# A nanobody against a TRAM domain-containing protein

The starting design is a nanobody (VHH) modelled against the N-terminal region of a TRAM domain-containing protein from Natrialbaceae. Every structure here is a prediction, and every verdict on binding is computed from those structures rather than measured.

Target sequence: MTELTIPRDAGTEEASALVKEHVAVGDKVEIREADRTGGDDVAMTGEVTGIEPGYLELDGQSPKNGSPRYDEIRTVTRVDAETGGH

Starting nanobody: QVQLVESGGGLVQAGGSLRLSCAASGSISSIYSAGWYRQAPGKQRDFLAVIARRGTTAYADSVKGRFTISRDNAKNTAYLQMNSLKVEDTAVYYCAALFSVRSEDRYWGQGTQVTVSS

Residues are numbered sequentially along each chain, not by an antibody scheme. The target presents a short strand, a loop and an acidic helix. The binder's CDR2 lies on the helix, where the backbone from Arg53 to Thr56 hydrogen-bonds to target Glu21. Nearby, binder Phe47 and Ala58 rest against target Glu13, binder Val50 against target Glu14, and binder Tyr32 against target Leu18.

CDR3 covers the strand and loop. Binder Val101 pairs its backbone with that of target Thr5, and binder Leu98 leans on target Pro7. Salt bridges join binder Arg102 to target Glu3, binder Glu104 to target Arg74, and binder Arg106 to target Asp9 and Glu14.

All substitutions are in the binder. Each mutant is made from, and compared with, the best design so far, called the parent.

## 1. Ala52 to Ser

With Ala52 changed to Ser, predicted binding is greatly reduced. The alanine methyl group sits against target Glu21, whereas the mutant cannot be placed reliably on the target. A hydroxyl here may be poorly solvated or may disturb the hydrogen bonds around the glutamate. The starting design remains the parent.

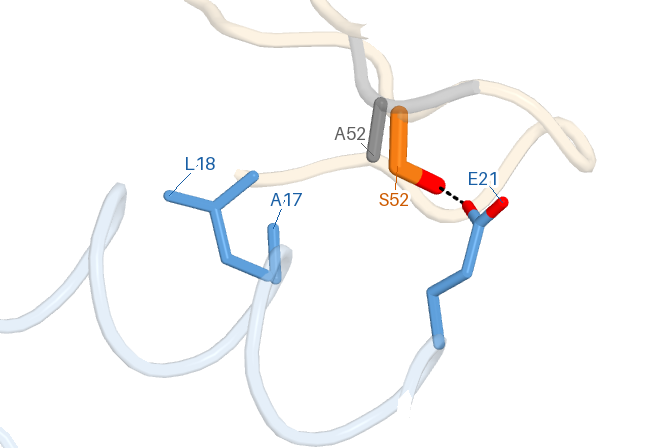
Ala52 to Ser beside target Ala17, Leu18 and Glu21, with the old side chain in gray, the new one in orange and the target residues in blue. The close-ups each come from a single predicted structure, whose polar contacts are dashed; a bond that most other predictions lack is treated as absent in the text.

## 2. Tyr32 to Phe and Arg102 to Tyr

Combining Tyr32 to Phe in CDR1 with Arg102 to Tyr in CDR3 leaves predicted binding essentially unchanged. The ring at position 32 switches its contact from target Leu18 to Leu4, and position 102 trades its salt bridge with target Glu3 for simple packing. That bridge appears dispensable, although the substitutions could be offsetting each other. Neither is kept.

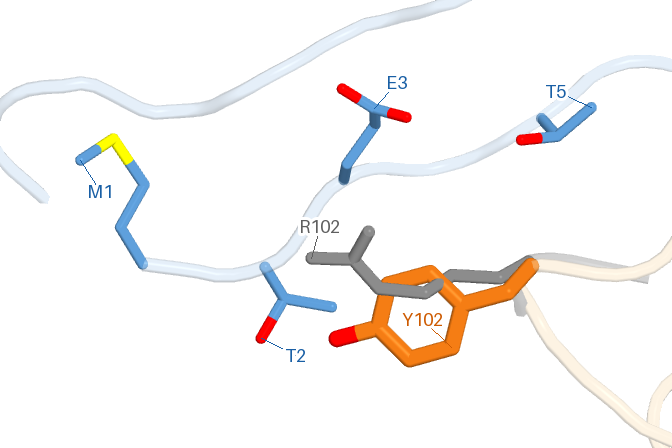
Arg102 to Tyr, shown with target Met1, Thr2, Glu3 and Thr5.

## 3. Thr56 to Ile and Ser103 to Tyr

The mutant carrying Thr56 to Ile and Ser103 to Tyr ranks lower and is set aside. In the parent, Thr56 lies against target Ala17 and hydrogen-bonds to target Glu21, while Ser103 in CDR3 only grazes target Thr5. No dependable complex emerges for the mutant. Loss of the threonine hydroxyl is a plausible cause, but the new tyrosine may contribute.

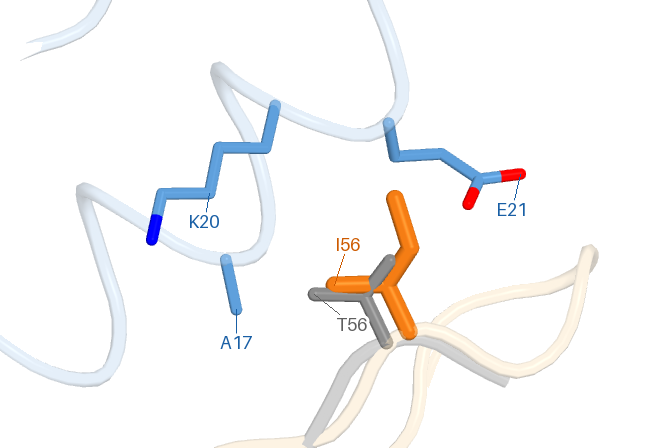
Thr56 to Ile, shown with target Ala17, Lys20 and Glu21.

## 4. Thr56 to Gly

Thr56 to Gly makes the nanobody much less likely to bind, by the model. Glycine has nothing to replace the threonine's packing against the helix or its side-chain hydrogen bond to target Glu21, and the mutant's placement is uncertain. Added flexibility in CDR2 may compound the loss. Threonine stays.

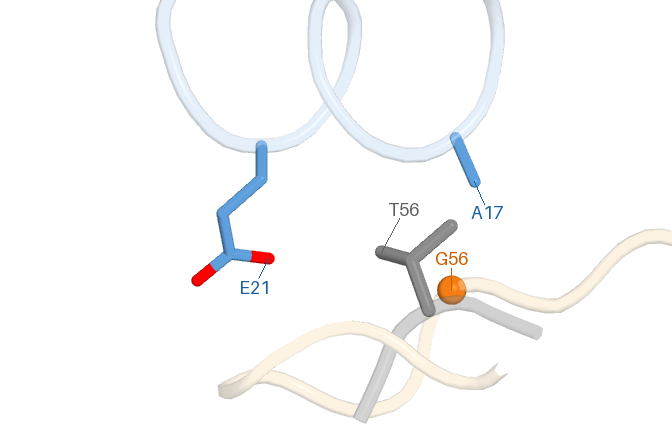
Thr56 to Gly near target Ala17 and Glu21.

## 5. Val101 to Leu

Predicted affinity is about the same after Val101 to Leu. Like valine, leucine touches target Thr2 and Leu4 and keeps the backbone pairing with target Thr5. It also reaches target Glu3, and binder Tyr37 in the framework gains a hydrogen bond to target Glu14. The added contacts bring no evident advantage, and the parent stands.

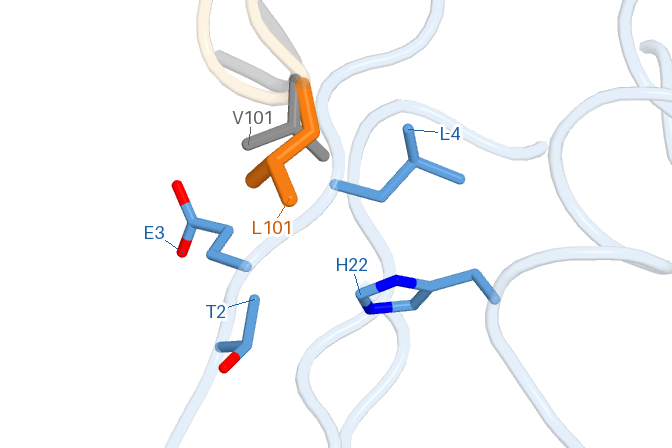
Val101 to Leu among target Thr2, Glu3, Leu4 and His22.

## 6. Val50 to Ile and Ala52 to Asn

Together, Val50 to Ile and Ala52 to Asn reduce predicted binding. The nanobody shifts: position 50 moves from target Glu14 to Leu18, and Asn52 hardly reaches target Glu21. Binder Phe47 picks up target Glu14, but binder Arg53 and Arg54 lose their backbone bonds to target Glu21, and binder Thr56 leaves target Ala17. Either larger side chain could be lifting CDR2 from the helix. Both are dropped.

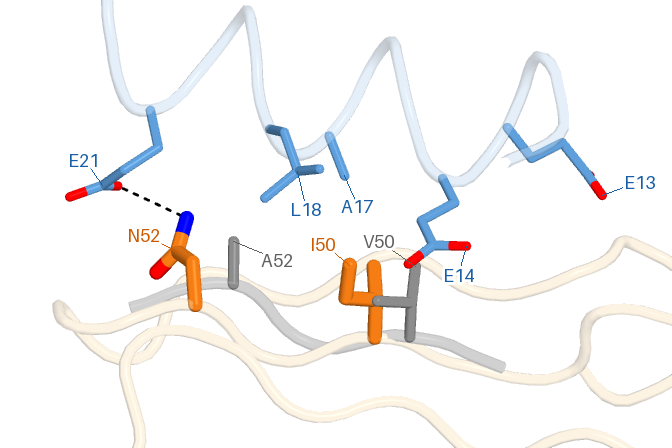
Val50 to Ile and Ala52 to Asn, with target Glu13, Glu14, Ala17, Leu18 and Glu21.

## 7. Arg53 to Ser

The Arg53 to Ser mutant ranks level with the parent and is not adopted. Serine preserves the backbone hydrogen bond to target Glu21 and adds another through its hydroxyl. The arginine's charge therefore seems unnecessary, even beside an acidic residue.

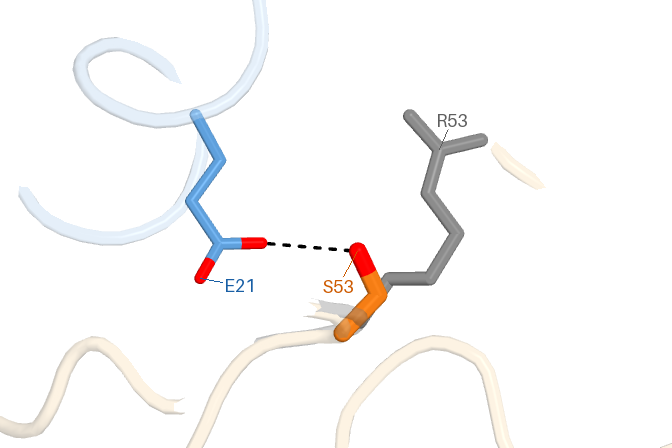
Arg53 to Ser next to target Glu21.

## 8. Arg53 to Tyr and Leu98 to Phe

Predicted affinity is lower when Arg53 to Tyr accompanies Leu98 to Phe. Position 53 keeps its backbone bond to target Glu21, and position 98 still meets target Pro7. Binder Tyr37 gains its bond to target Glu14, while binder Val101 loses contact with target Leu4. The bulkier phenylalanine may displace CDR3, though its effect cannot be separated from the tyrosine's. The parent is retained.

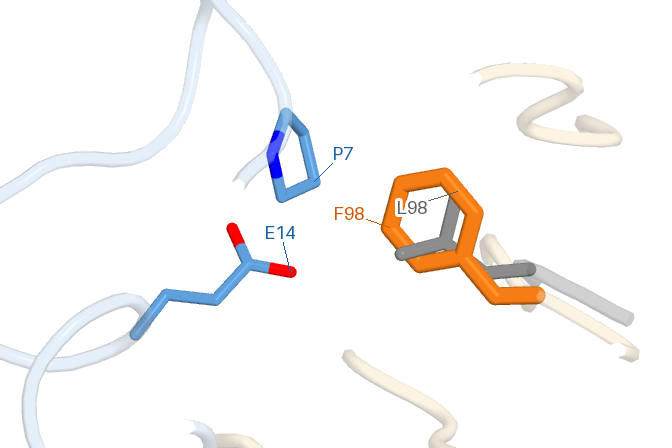
Leu98 to Phe, shown with target Pro7 and Glu14.

## 9. Ala58 to Arg

Ala58 to Arg improves predicted binding. Where alanine touches only target Glu13, arginine extends along the helix to target Ala17 and hydrogen-bonds to target Ser16. Binder Ala52 also comes into contact with target Ala17. A long side chain with a polar tip seems well matched to this edge of the site, and its positive charge may suit the acidic helix, although no salt bridge appears. This mutant becomes the parent.

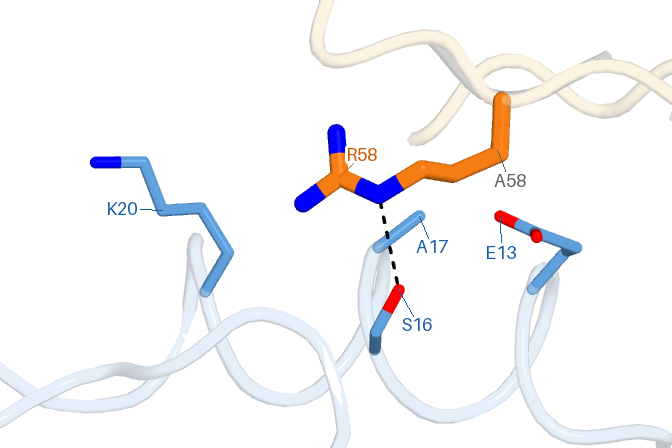
Ala58 to Arg alongside target Glu13, Ser16, Ala17 and Lys20.

## 10. Arg58 to Tyr

Changing Arg58 to Tyr gives a mutant that ranks far lower. The arginine's contacts with target Glu13, Ser16 and Ala17 give way to a complex too uncertain to interpret. Size alone is evidently insufficient, perhaps because a rigid, neutral ring cannot follow the helix as a flexible cation does. Arg58 is kept.

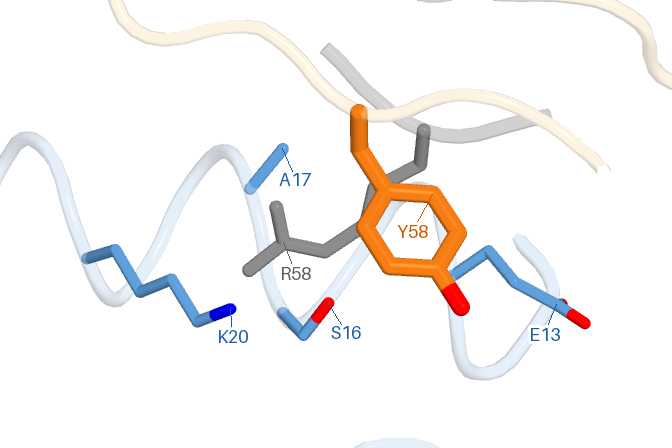
Arg58 to Tyr alongside target Glu13, Ser16, Ala17 and Lys20.

## 11. Val101 to Met

With Val101 changed to Met, the nanobody is more likely to bind, by the model. Methionine has the same partners as valine, lying against target Thr2 and Leu4 and pairing its backbone with target Thr5, while binder Arg102 draws away from target Glu3. These contacts do not explain the gain, though an unbranched chain may fit the strand more easily than valine or leucine. Met101 joins Arg58 in the parent.

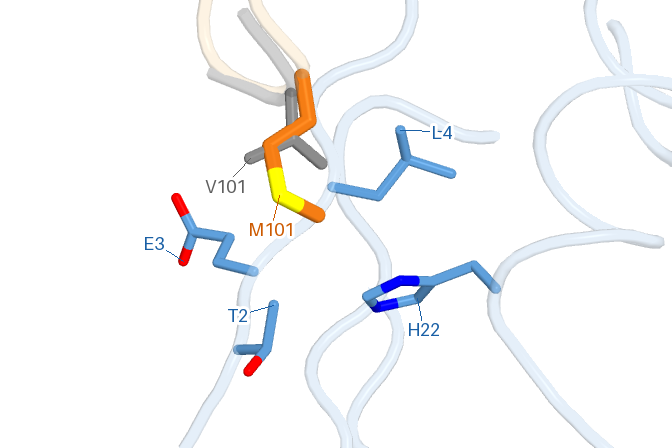
Val101 to Met among target Thr2, Glu3, Leu4 and His22.

## 12. Leu98 to Asp

Leu98 to Asp sharply reduces predicted binding. Leucine offers a nonpolar surface to the ring of target Pro7, and with aspartate the model finds no convincing arrangement. A carboxylate would probably be costly to bury here and may be repelled by target Glu14. Leucine remains.

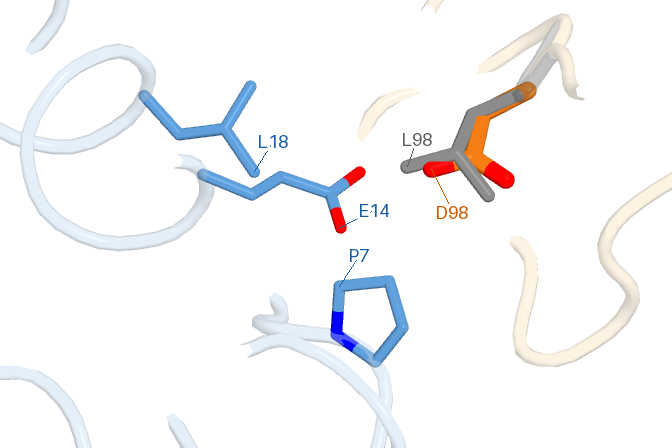
Leu98 to Asp, with the mutant laid onto the parent's pose beside target Pro7, Glu14 and Leu18.

## 13. Arg102 to Trp and Arg106 to Tyr

The pairing of Arg102 to Trp with Arg106 to Tyr has much lower predicted affinity. Position 102, previously in only faint contact, gains a hydrogen bond to the backbone of target Glu3. Position 106 gives up its salt bridges with target Asp9 and Glu14 and merely rests on target Pro7.

Binder Tyr37 and Phe47 gain contacts with target Glu14, but binder Arg58 comes close to the like charge of target Lys20. The lost salt bridges are the likeliest cause of the decline, although neither substitution is tested alone. The parent is unchanged.

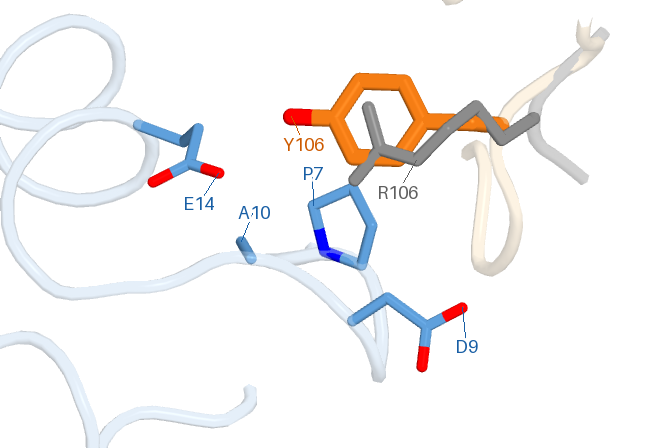
Arg106 to Tyr, shown with target Pro7, Asp9, Ala10 and Glu14.

## 14. Arg54 to Lys

Predicted binding holds steady with Arg54 to Lys. Lysine still lies against target Glu21 and bonds to it through the binder's main chain. The arginine's hydrogen bond to that glutamate's backbone disappears at no apparent cost. The parent keeps arginine.

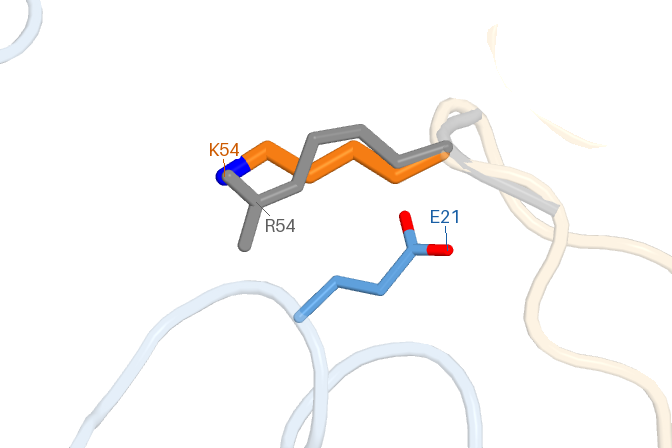
Arg54 to Lys next to target Glu21.

## 15. Gly55 to Gln

The Gly55 to Gln mutant is about as likely to bind as the parent, by the model. The backbone hydrogen bond to target Glu21 persists, and the new side chain adds no contact. This part of CDR2 apparently does not require glycine, but the substitution is not carried forward.

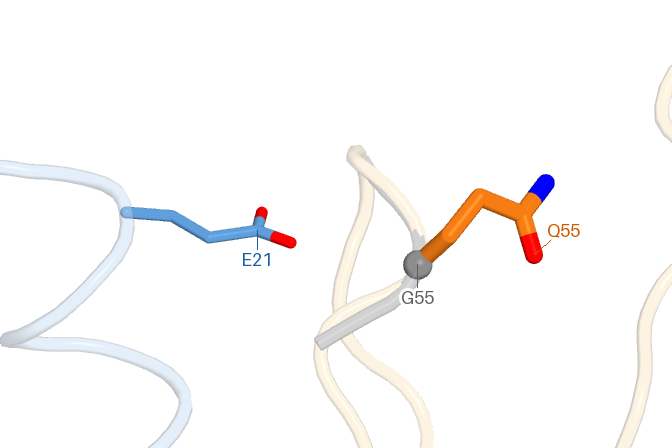
Gly55 to Gln next to target Glu21.

## 16. Ala52 to Leu

Ala52 to Leu ranks far below the parent. Leucine adds target Leu18 to the alanine's contacts with target Ala17 and Glu21. However, binder Arg53 loses its backbone bond to target Glu21, and target Lys20 loses contact with binder Thr56 while ending up near the like-charged binder Arg58. Taken with the serine and asparagine mutants, this suggests that CDR2 seats best over a small, nonpolar residue. Alanine stays.

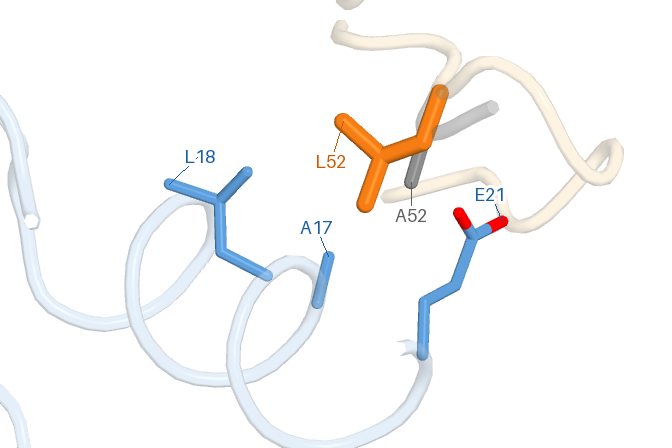
Ala52 to Leu beside target Ala17, Leu18 and Glu21.

## 17. Met101 to Arg and Glu104 to Tyr

Predicted affinity is higher with Met101 to Arg and Glu104 to Tyr together. Arg101 retains the contact with target Thr2 and the backbone pairing with target Thr5, exchanging packing against target Leu4 for a hydrogen bond to the backbone of target Glu3. Whereas Glu104 touches only target Thr5, Tyr104 spreads across target Thr5, Pro7 and Arg8 and pairs its backbone with that of Arg8.

Target Arg8 also gains a salt bridge with binder Asp105 and, through its backbone, a hydrogen bond with binder Arg106, which releases target Asp9. Binder Tyr37 bonds to target Glu14, as it also does in mutants that bring no gain. Fuller engagement of the target loop plausibly explains the improvement, but the credit belongs to the pair. Both substitutions enter the parent.

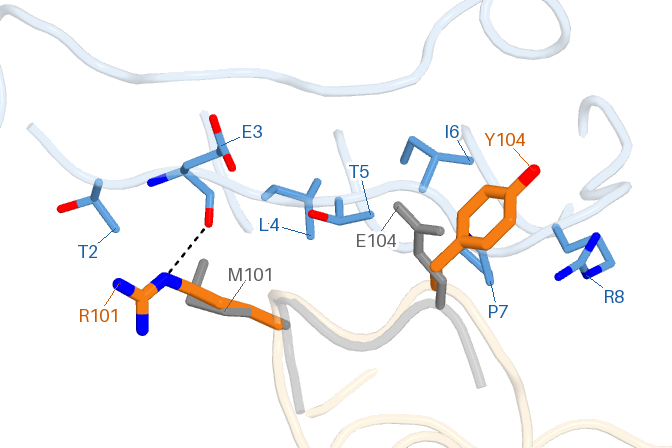
Met101 to Arg and Glu104 to Tyr along the target segment from Thr2 to Arg8.

## 18. Arg54 to Ser

After Arg54 to Ser, the nanobody is far less likely to bind, by the model. Arginine both covers target Glu21 and bonds to it through the main chain, while the mutant has no well-defined position on the target. Since lysine is tolerated in an earlier parent, serine may lack the necessary length or charge. It is not kept.

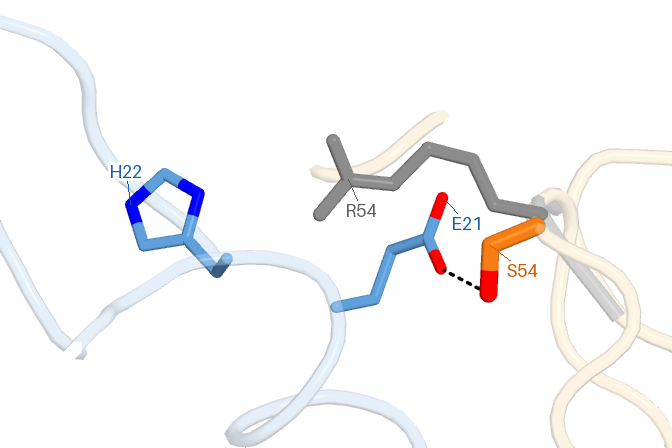
Arg54 to Ser near target Glu21 and His22.

## 19. Arg54 to Leu

Arg54 to Leu leaves predicted binding about where it is. Leucine reproduces the arginine's packing and backbone bond at target Glu21, and binder Arg102 gains a backbone hydrogen bond to target Thr5. Because arginine, lysine and leucine all serve and serine does not, position 54 appears to need enough hydrocarbon to cover the glutamate, with or without a positive charge. The parent stands.

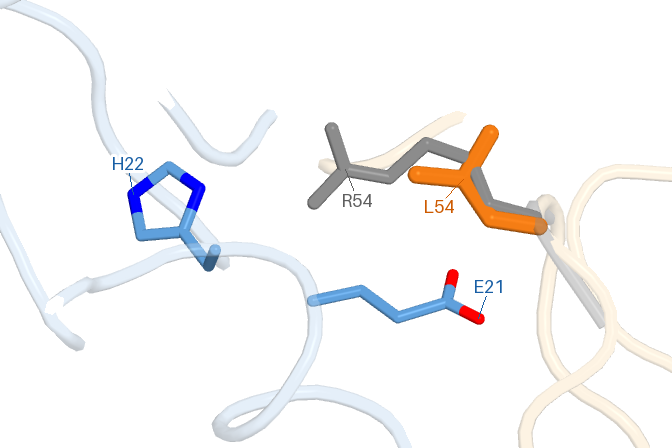
Arg54 to Leu near target Glu21 and His22.

## The resulting design

The best design is mutant 17, which differs from the start by Ala58 to Arg, Val101 to Arg (by way of Met) and Glu104 to Tyr. It ranks far higher than the starting nanobody, and its interface is predicted with confidence.

Final nanobody: QVQLVESGGGLVQAGGSLRLSCAASGSISSIYSAGWYRQAPGKQRDFLAVIARRGTTRYADSVKGRFTISRDNAKNTAYLQMNSLKVEDTAVYYCAALFSRRSYDRYWGQGTQVTVSS

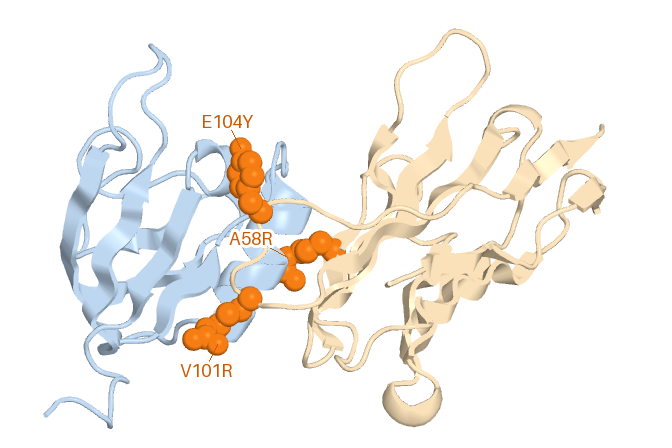
The whole final complex, with the target in pale blue, the binder in pale orange and the side chains that differ from the start as orange spheres.

## What this target wants from a binder

On the helix, the predictions favor a CDR2 whose backbone, from position 53 to 56, closes around target Glu21. That arrangement does best with a small, nonpolar alanine at 52, a side chain long enough to pack at 54, and threonine at 56 to supply both packing and a hydroxyl. Binder positions 53 and 55 are more permissive, accepting serine and glutamine respectively. At 58, arginine is favored, reaching across target Glu13, Ser16 and Ala17.

On the strand and loop, the predictions favor binder Leu98 against target Pro7 and a long, flexible residue at 101 whose backbone pairs with target Thr5. The best combination found places Arg101 with Tyr104 and extends CDR3's hold to target Arg8. Binder Arg106 appears worth keeping for its salt bridge with target Glu14.

The substitutions to avoid, by the model, are serine or leucine at 52, serine at 54, glycine at 56, tyrosine at 58 and aspartate at 98. Double mutants also cast doubt on extra bulk at 50 or 98 and on removing the charge at 106. Additional contacts do not by themselves raise predicted affinity, and the mutants that gain them while losing backbone bonds to target Glu21 rank lower.